Shaping a nanobody against DsrE

A site made of helix faces, a loop and the end of a strand asks a binder to do two things: cover exposed nonpolar side chains, and accommodate the polar groups beside them, which pay a price for losing water. The bacterial sulfur reduction protein DsrE posed this problem to a nanobody. All structures here were computer models of the two proteins together, and all outcomes were predicted from them rather than measured.

Target sequence: MSNTFCVTITHCKTDGDKATLGFVVANAAQGSEKQTMVFLSSDGVYCAVPEEMVKINEGGPFAPLKDLVEKFIKAGGKIYVCTPCMKKRGITEADLIEGATPAGGAALVEWLSNGSPSVAY

Starting nanobody: QVQLVETGGGSVQAGDSLTLSCAASERIDSFLIVGWYRQVPGKEREPVAALQVYSGFENYADSVEGRFTISRDNAKNTMYLRMSSLKPEDTAVYYCAALRLLPSGGYNMYWGQGTQVTVSS

Structure prediction before any mutation:
């Protein structure tokens, strides 16, 4: 059984709390030595867009979303961004933070089919 | 019931150091995030420092970065805020806080009672 983890996130602008908590959990998994992938779909694709991620600062105990995303990437976490969701919103690969990769749903299915546990936000 | 109890507050001179302690009634690793807040009368409570328990990620308010350090001692169920190079504007009531993830994907926040820190010029 591989030591992997997956966090799916479907909110950013629609629910900054869920976006933020999703990346807190992703960072916790990566910091627990699990190779972690975050799959961003629907509104969640904006978590990988610098111009939009900087607007998400829930405050309280949470770091700004930008800091959480950058930490996750620096720690070797993988970020996949739903290509059809990007096209629907006019987002191109050039709009994404370095370290985030456009991907289709097949990449998510493959990751999970290898036995990765997952949580959704 | 989770209980958090701050100690170590007091009056000091500008430039001094002070360490706050927060004893938790439960293990530190039962929380996802632990942190410190402060409140000046007439202002909203503001975050000072936070530690993501599993990733080790620390974040600090800009006004304290480089001067304050958050830490913990799991064996003692205690977290700390080491404050150095204190300034009069650091005068506030300091609160420890902890966040626990719920099975539903949400979270609970727990707060201490606060301890006064006063920095004279």
């Amino acid at each position: 059984m591989s030591n992997t983890f997956c966090v799916t996130i479907t909110h950013c602008k629609t629910d900054g709390d869920k976006a933020t908590l999703g990346f807190v959990v992703a960072n916790a998994a990566q910091g627990s030595e699990k190779q972690t992938m975050v799959f961003l779909s629907s509104d969640g694709v904006y978590c990988a867009v610098p111009e939009e991620m900087v607007k998400i600062n829930e405050g309280g105990p949470f770091a700004p979303l930008k800091d959480l995303v950058e930490k996750f990437i620096k720690a070797g976490g993988k970020i996949y961004v739903c290509t059809p969701c990007m096209k629907k919103r006019g987002i191109t690969e050039a709009d994404l933070i370095e370290g985030a990769t456009p991907a289709g749903g097949a990449a998510l299915v493959e990751w999970l089919s290898n036995g990765s546990p997952s949580v959704a936000y | 019931q989770v209980q958090l109890v701050e100690t170590g507050g007091g009056s000091v001179q500008a430039g001094d150091s002070l360490t706050l302690s927060c004893a938790a009634s439960e293990r530190i690793d039962s929380f996802l995030i632990v942190g410190w807040y402060r409140q000046v009368p007439g202002k909203e409570r503001e975050p000072v420092a936070a530690l993501q328990v599993y990733s080790g990620f620390e974040n600090y308010a800009d006004s304290v970065e480089g001067r304050f350090t958050i830490s913990r001692d799991n064996a003692k169920n205690t977290m700390y805020l080491r404050m150095s190079s204190l300034k009069p504007e650091d005068t506030a009531v300091y609160y420890c806080a902890a966040l626990r993830l719920l099975p539903s994907g949400g979270y609970n926040m727990y707060w201490g009672q606060g301890t006064q820190v006063t920095v004279s010029s």

Residues are numbered sequentially along each chain, without an antibody numbering scheme. At the outset the nanobody lay against the target's helical residues Leu21, Val24, Asn27, Ala28, Leu68 and Lys71, and its loop from Gly60 to Ala63. Each variant was made from the best nanobody so far, the parent sequence, and replaced it only by ranking higher.

1. Gln52 to Phe and Ser55 to Arg, both in CDR2, gave a variant that ranked far lower. Gln52 had grazed the target's Val24, Asn27 and Leu68, and Ser55 had rested on that same Asn27. The model could no longer place the nanobody reliably. Two larger side chains may have crowded the helices, but their effects could not be separated.

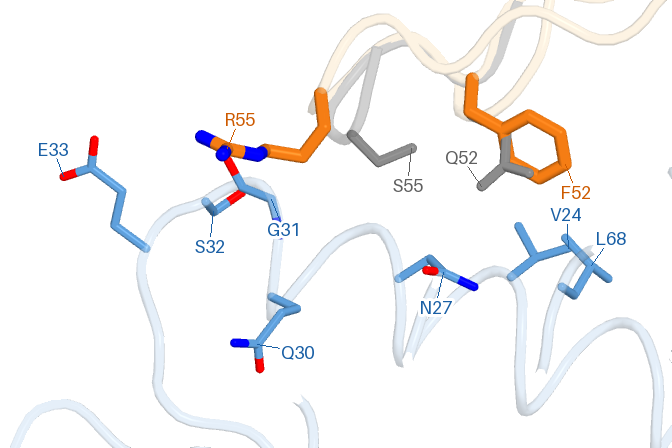
Ser55 to Arg and Gln52 to Phe are overlaid on the parent's pose near target Val24, Asn27 and Leu68, with old side chains gray, new ones orange and target residues blue. These views use one predicted model apiece and draw its polar contacts as dashes; the text follows the consensus of the predictions, so the two can differ.

2. Tyr54 to His in CDR2, with Gly105 to Leu in CDR3, produced a better predicted binder. His54 kept the contact with target Ala28. Where glycine had only brushed the target, Leu105 lay against its Val119 and Tyr121 and made a backbone hydrogen bond to the latter. Binder Leu101 also reached target Val25. Covering the strand with a nonpolar side chain plausibly helped, although neither mutation was tested alone. Both were carried forward.

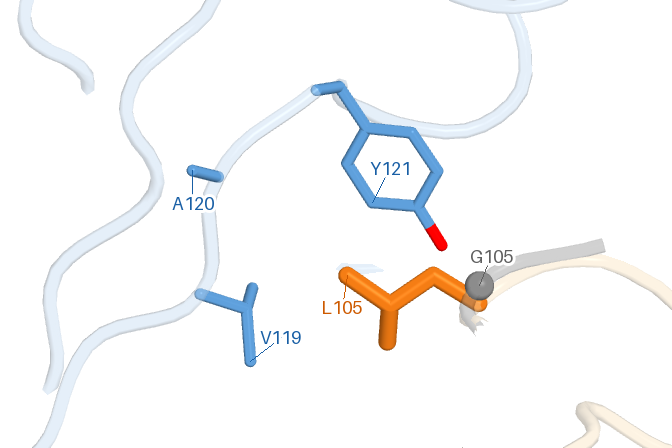
Gly105 to Leu is shown beside target Val119, Ala120 and Tyr121.

3. With Leu32 to Tyr and Ile33 to Leu in CDR1, the nanobody greatly underperformed in silico. Both original residues had touched target Val24, and Ile33 had also met target Pro61 and Phe62. No dependable binding arrangement emerged, suggesting that this patch could not accept the larger ring, the altered branching, or the two together.

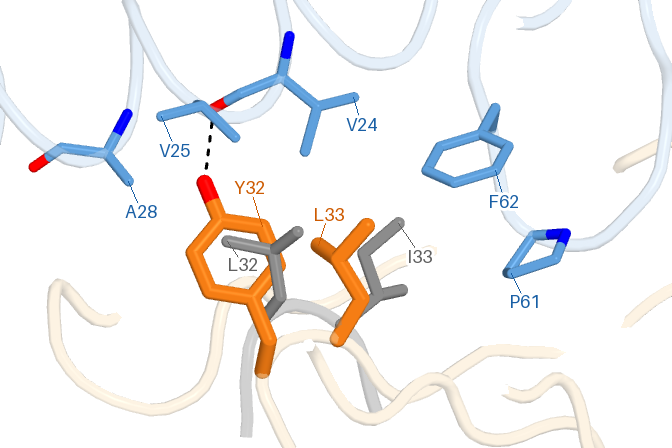
Leu32 to Tyr and Ile33 to Leu are shown with target Val24, Pro61 and Phe62.

4. Leu99 to Phe in CDR3 ranked far below the parent sequence. The ring retained target Pro61 and Phe62 and added Leu21. However, binder Leu101 lost target Val25, and binder Leu105 lost both target Val119 and its hydrogen bond to Tyr121. The extra bulk seemed to buy a local contact at the expense of the rest of CDR3.

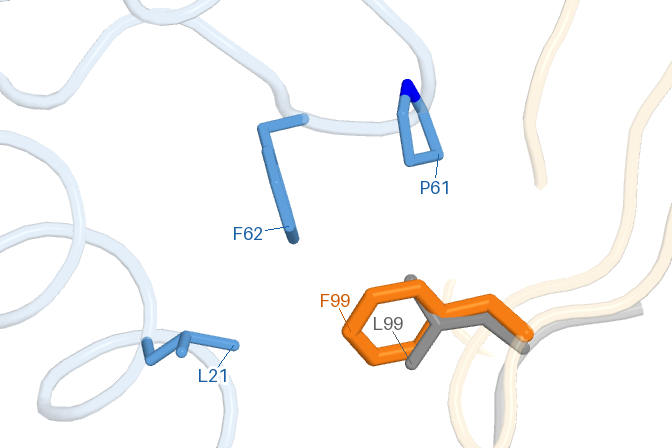
Leu99 to Phe is shown among target Leu21, Pro61 and Phe62.

5. Asp29 to Leu and Phe31 to Leu in CDR1 made binding more likely, by the model. Neither position held a steady contact with the target before or after. Elsewhere, binder His54 gained a hydrogen bond to target Ser32, while binder Leu99 left target Pro61. An indirect effect on loop shape was possible, but the contacts did not establish a cause. Both mutations entered the parent sequence.

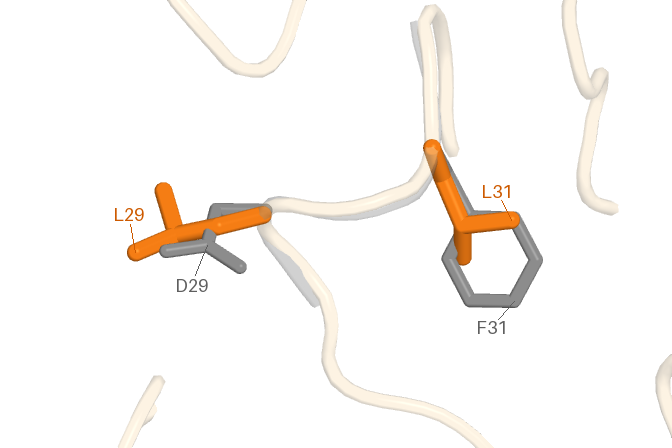
Asp29 to Leu and Phe31 to Leu are shown with no target residue near enough to draw.

6. Leu101 to Lys and Tyr107 to Gly in CDR3 yielded a much poorer predicted binder. Leu101 had covered target Val25, and Tyr107 had covered target Leu21 and Phe62; the variant had no convincing placement. Adding a charge while removing an aromatic ring probably left this nonpolar surface without a suitable partner.

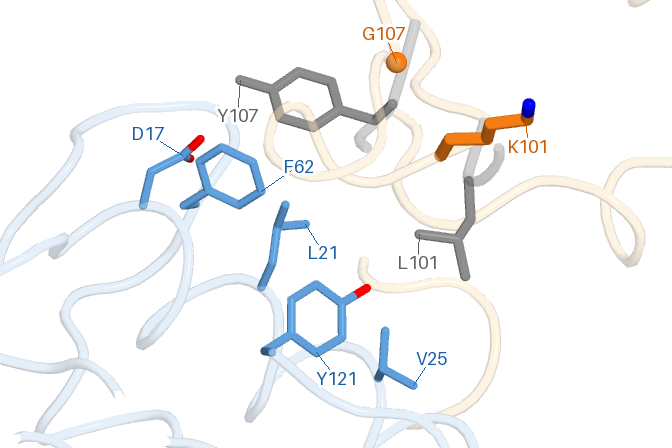
Tyr107 to Gly and Leu101 to Lys are overlaid on the parent's pose near target Leu21, Val25 and Phe62.

7. Leu101 to Asp, made alone, ranked far lower. The leucine had sat against target Val25, and without it the modeled complex became uncertain. A carboxylate is costly to strip of water, and valine offers it no compensating charge or hydrogen bond, which likely explained the result.

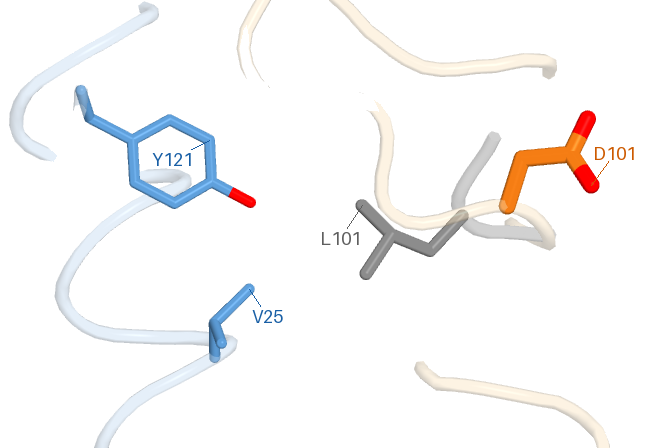
Leu101 to Asp is shown near target Val25 and Tyr121.

8. The variant combining Asn59 to Ile in CDR2 with Tyr107 to Phe in CDR3 underperformed badly in silico. Position 59 still met target Ala63, and the ring at 107 still met target Leu21 and Phe62, so the contacts did not explain the drop. The lost amide or hydroxyl may have mattered for solvation or loop shape.

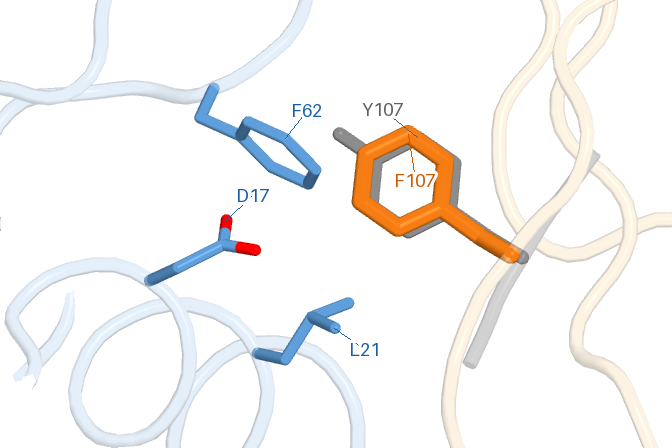
Tyr107 to Phe is shown with target Asp17, Leu21 and Phe62.

9. Leu99 to Trp together with Tyr107 to Met left the nanobody far less likely to bind, by the model. Both original side chains had leaned on target Phe62, and the variant could not be positioned with confidence. Tryptophan may have been too bulky, as phenylalanine had seemed to be, though losing the ring at 107 could also have contributed.

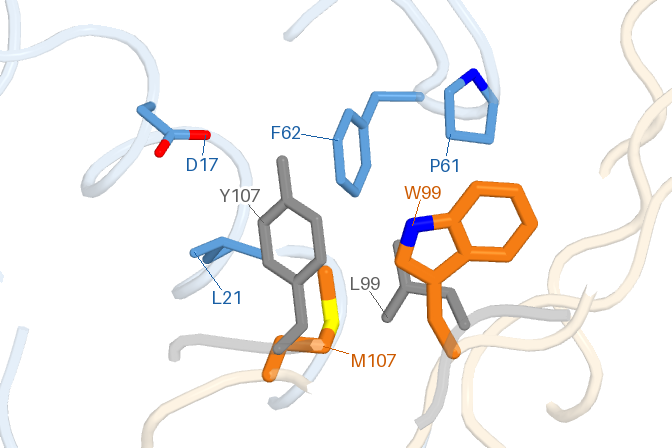
Tyr107 to Met and Leu99 to Trp are shown around target Leu21, Pro61 and Phe62.

10. Leu32 to Ile, paired with Asn59 to Leu, ranked lower. Ile32 kept target Val24 and added Val25 and Ala28, while Leu59 stayed on target Ala63. Broader contact thus brought no predicted benefit. Both variants that made position 59 nonpolar had fallen behind, hinting at a role for asparagine, but each carried a second mutation.

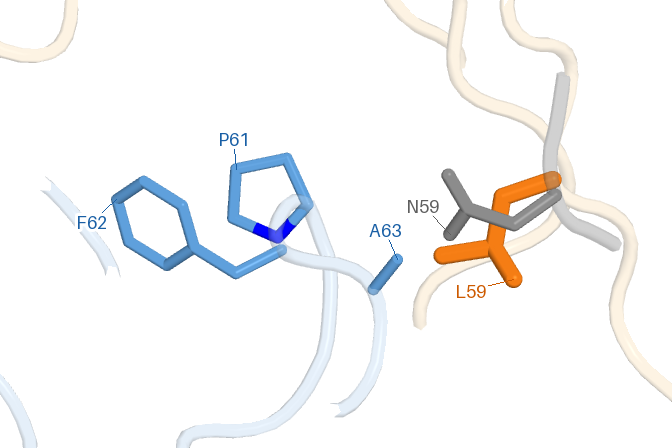
Asn59 to Leu is shown beside target Pro61, Phe62 and Ala63.

11. Met109 to Lys in CDR3 gave a poorer predicted binder. Methionine had lightly touched target Pro61, and lysine only skimmed that residue and Gly60. Although binder Leu99 regained target Pro61, the new charge probably suited this uncharged stretch of loop less well than methionine had.

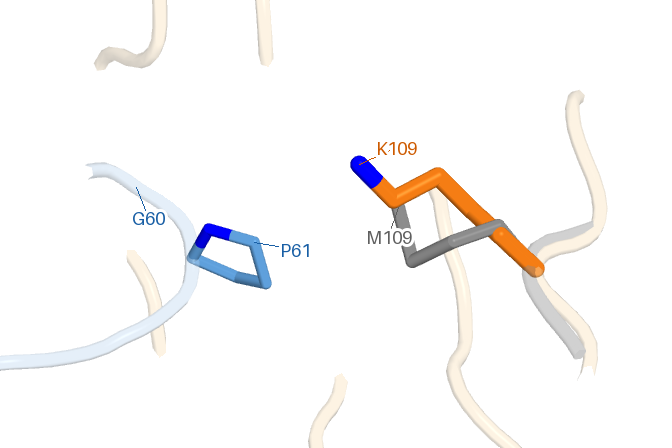
Met109 to Lys is shown near target Gly60 and Pro61.

12. Changing Leu99 to Lys sent the ranking far down. Leucine had rested against target Phe62, whereas the variant found no reliable fit. The likely difficulty was bringing a charged amine into a nonpolar contact.

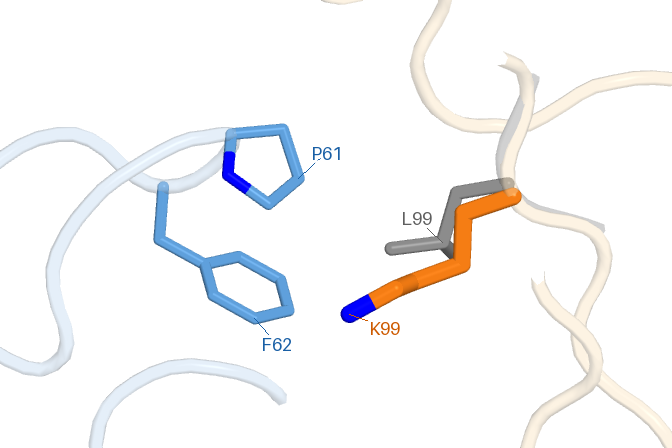
Leu99 to Lys is overlaid on the parent's pose beside target Pro61 and Phe62.

13. Phe57 to Leu in CDR2 outperformed the parent sequence in silico. Phenylalanine had contacted target Ala63 and Lys71; leucine kept both and added Asp67 and Leu68. Binder Ser55 also gained a backbone hydrogen bond to target Lys71. The smaller, branched side chain apparently fitted the helix better than a flat ring, letting its neighbor settle too. This mutation was carried forward.

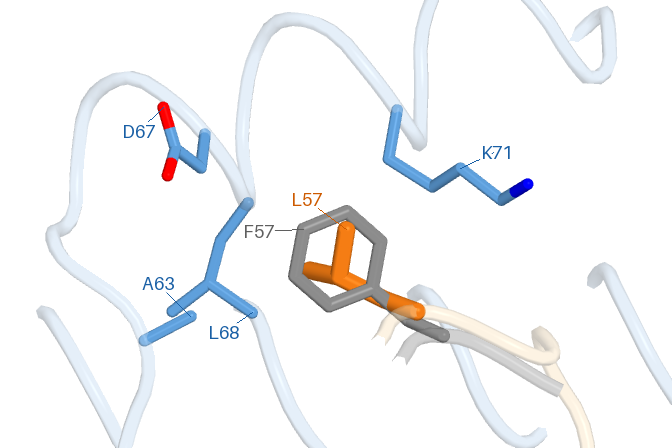
Phe57 to Leu is shown against target Ala63, Asp67, Leu68 and Lys71.

14. Gln52 to Leu ranked about level with the parent sequence. Leucine made fuller contact with target Val24 and Asn27 than glutamine had, but binder Ile33 lost target Val24 and binder Met109 lost target Pro61. The gains and losses appeared to cancel, and Gln52 was retained.

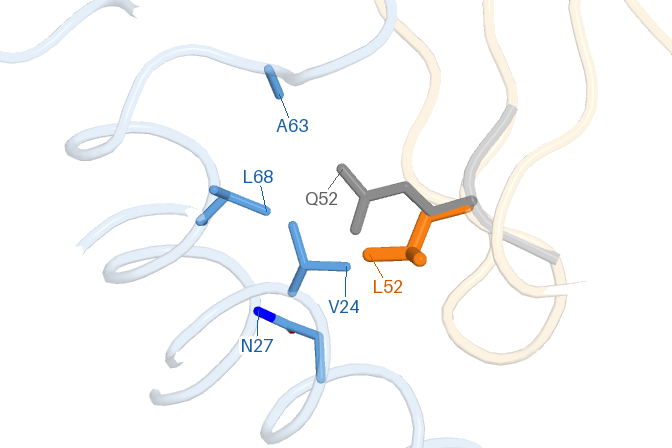
Gln52 to Leu is shown among target Val24, Asn27, Ala63 and Leu68.

15. Leu99 to Ile and Leu105 to Ile made binding less likely, by the model. Ile99 kept target Phe62 and added Pro61, but Ile105 had no steady contact, giving up target Val119 and Tyr121 along with the backbone hydrogen bond. Branching next to the backbone may have turned position 105 away from the strand, although that mutation was not isolated.

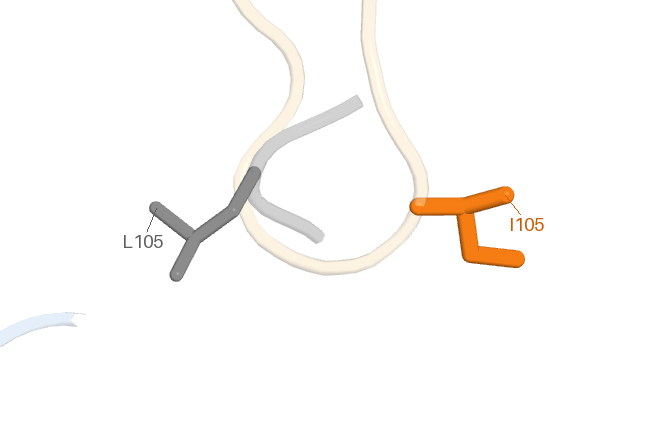
Leu105 to Ile is shown with the parent overlaid on the new pose and no target residue near enough to draw.

16. Leu101 to Val underperformed in silico. Leucine had reached target Val25, whereas valine merely brushed target Tyr121, and a new contact between binder Gln52 and target Val24 did not compensate. Position 101 seemed to need length as well as nonpolar character.

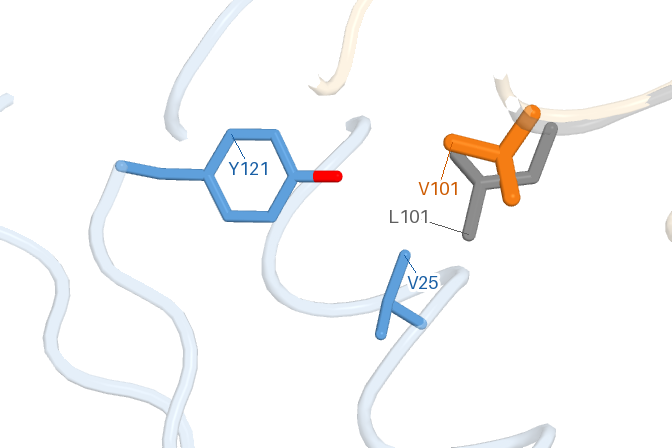
Leu101 to Val is shown near target Val25 and Tyr121.

17. Ser55 to Gln produced a much poorer predicted binder. Glutamine preserved serine's contacts with target Asn27 and Lys71, reached Gly31, and added hydrogen bonds to Asn27, including its backbone. These contacts did not account for the outcome. Immobilizing and dehydrating a longer polar side chain may have cost more than the new bonds returned.

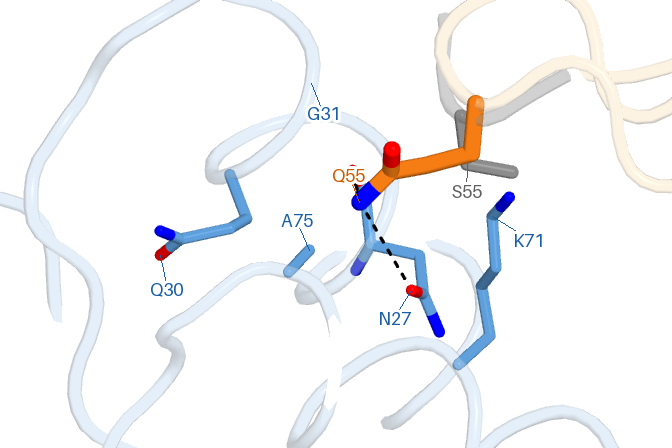
Ser55 to Gln is shown beside target Asn27, Gly31 and Lys71.

The best design was variant 13, which carried Asp29 to Leu, Phe31 to Leu, Tyr54 to His, Phe57 to Leu and Gly105 to Leu. It ranked far higher than the starting nanobody, and its interface was predicted with confidence.

Final nanobody: QVQLVETGGGSVQAGDSLTLSCAASERILSLLIVGWYRQVPGKEREPVAALQVHSGLENYADSVEGRFTISRDNAKNTMYLRMSSLKPEDTAVYYCAALRLLPSLGYNMYWGQGTQVTVSS

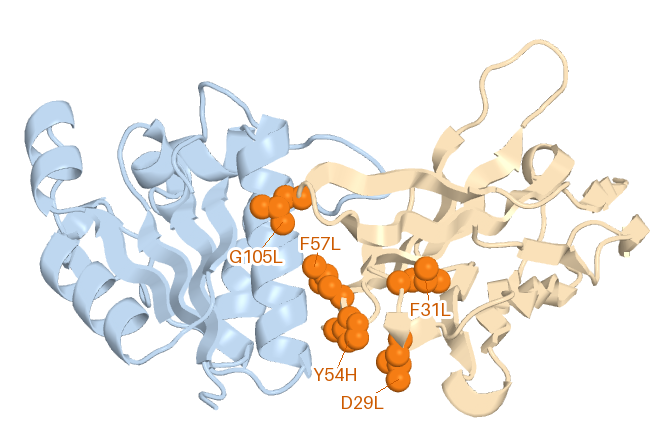
The final complex is shown with the target pale blue, the binder pale orange and the side chains that differ from the start as orange spheres.

The predictions favored a binder that covered the nonpolar surface of DsrE mostly with medium-sized aliphatic side chains. Binder Leu32 and Ile33 met target Val24, while binder Ile33, Leu99 and Tyr107 gathered around target Phe62, with binder Met109 on the neighboring Pro61. Leucine was also favored at binder position 101 against target Val25, at 105 against target Val119 and Tyr121, and at 57 against the helix bearing target Leu68 and Lys71. Compact polar residues completed the interface: binder His54 hydrogen-bonded to target Ser32, binder Ser55 made a backbone hydrogen bond to target Lys71, and binder Asn59 rested on target Ala63.

The predictions disfavored charge at binder positions 99, 101 and 109, aromatic bulk at 99, a shorter side chain at 101 and a longer one at 55. Paired mutations argued more tentatively for leaving Leu32, Ile33, Asn59, Leu105 and Tyr107 of the binder alone. Added contacts were an unreliable guide, and the models tended to prefer side chains that fitted their own patch while leaving their neighbors in place.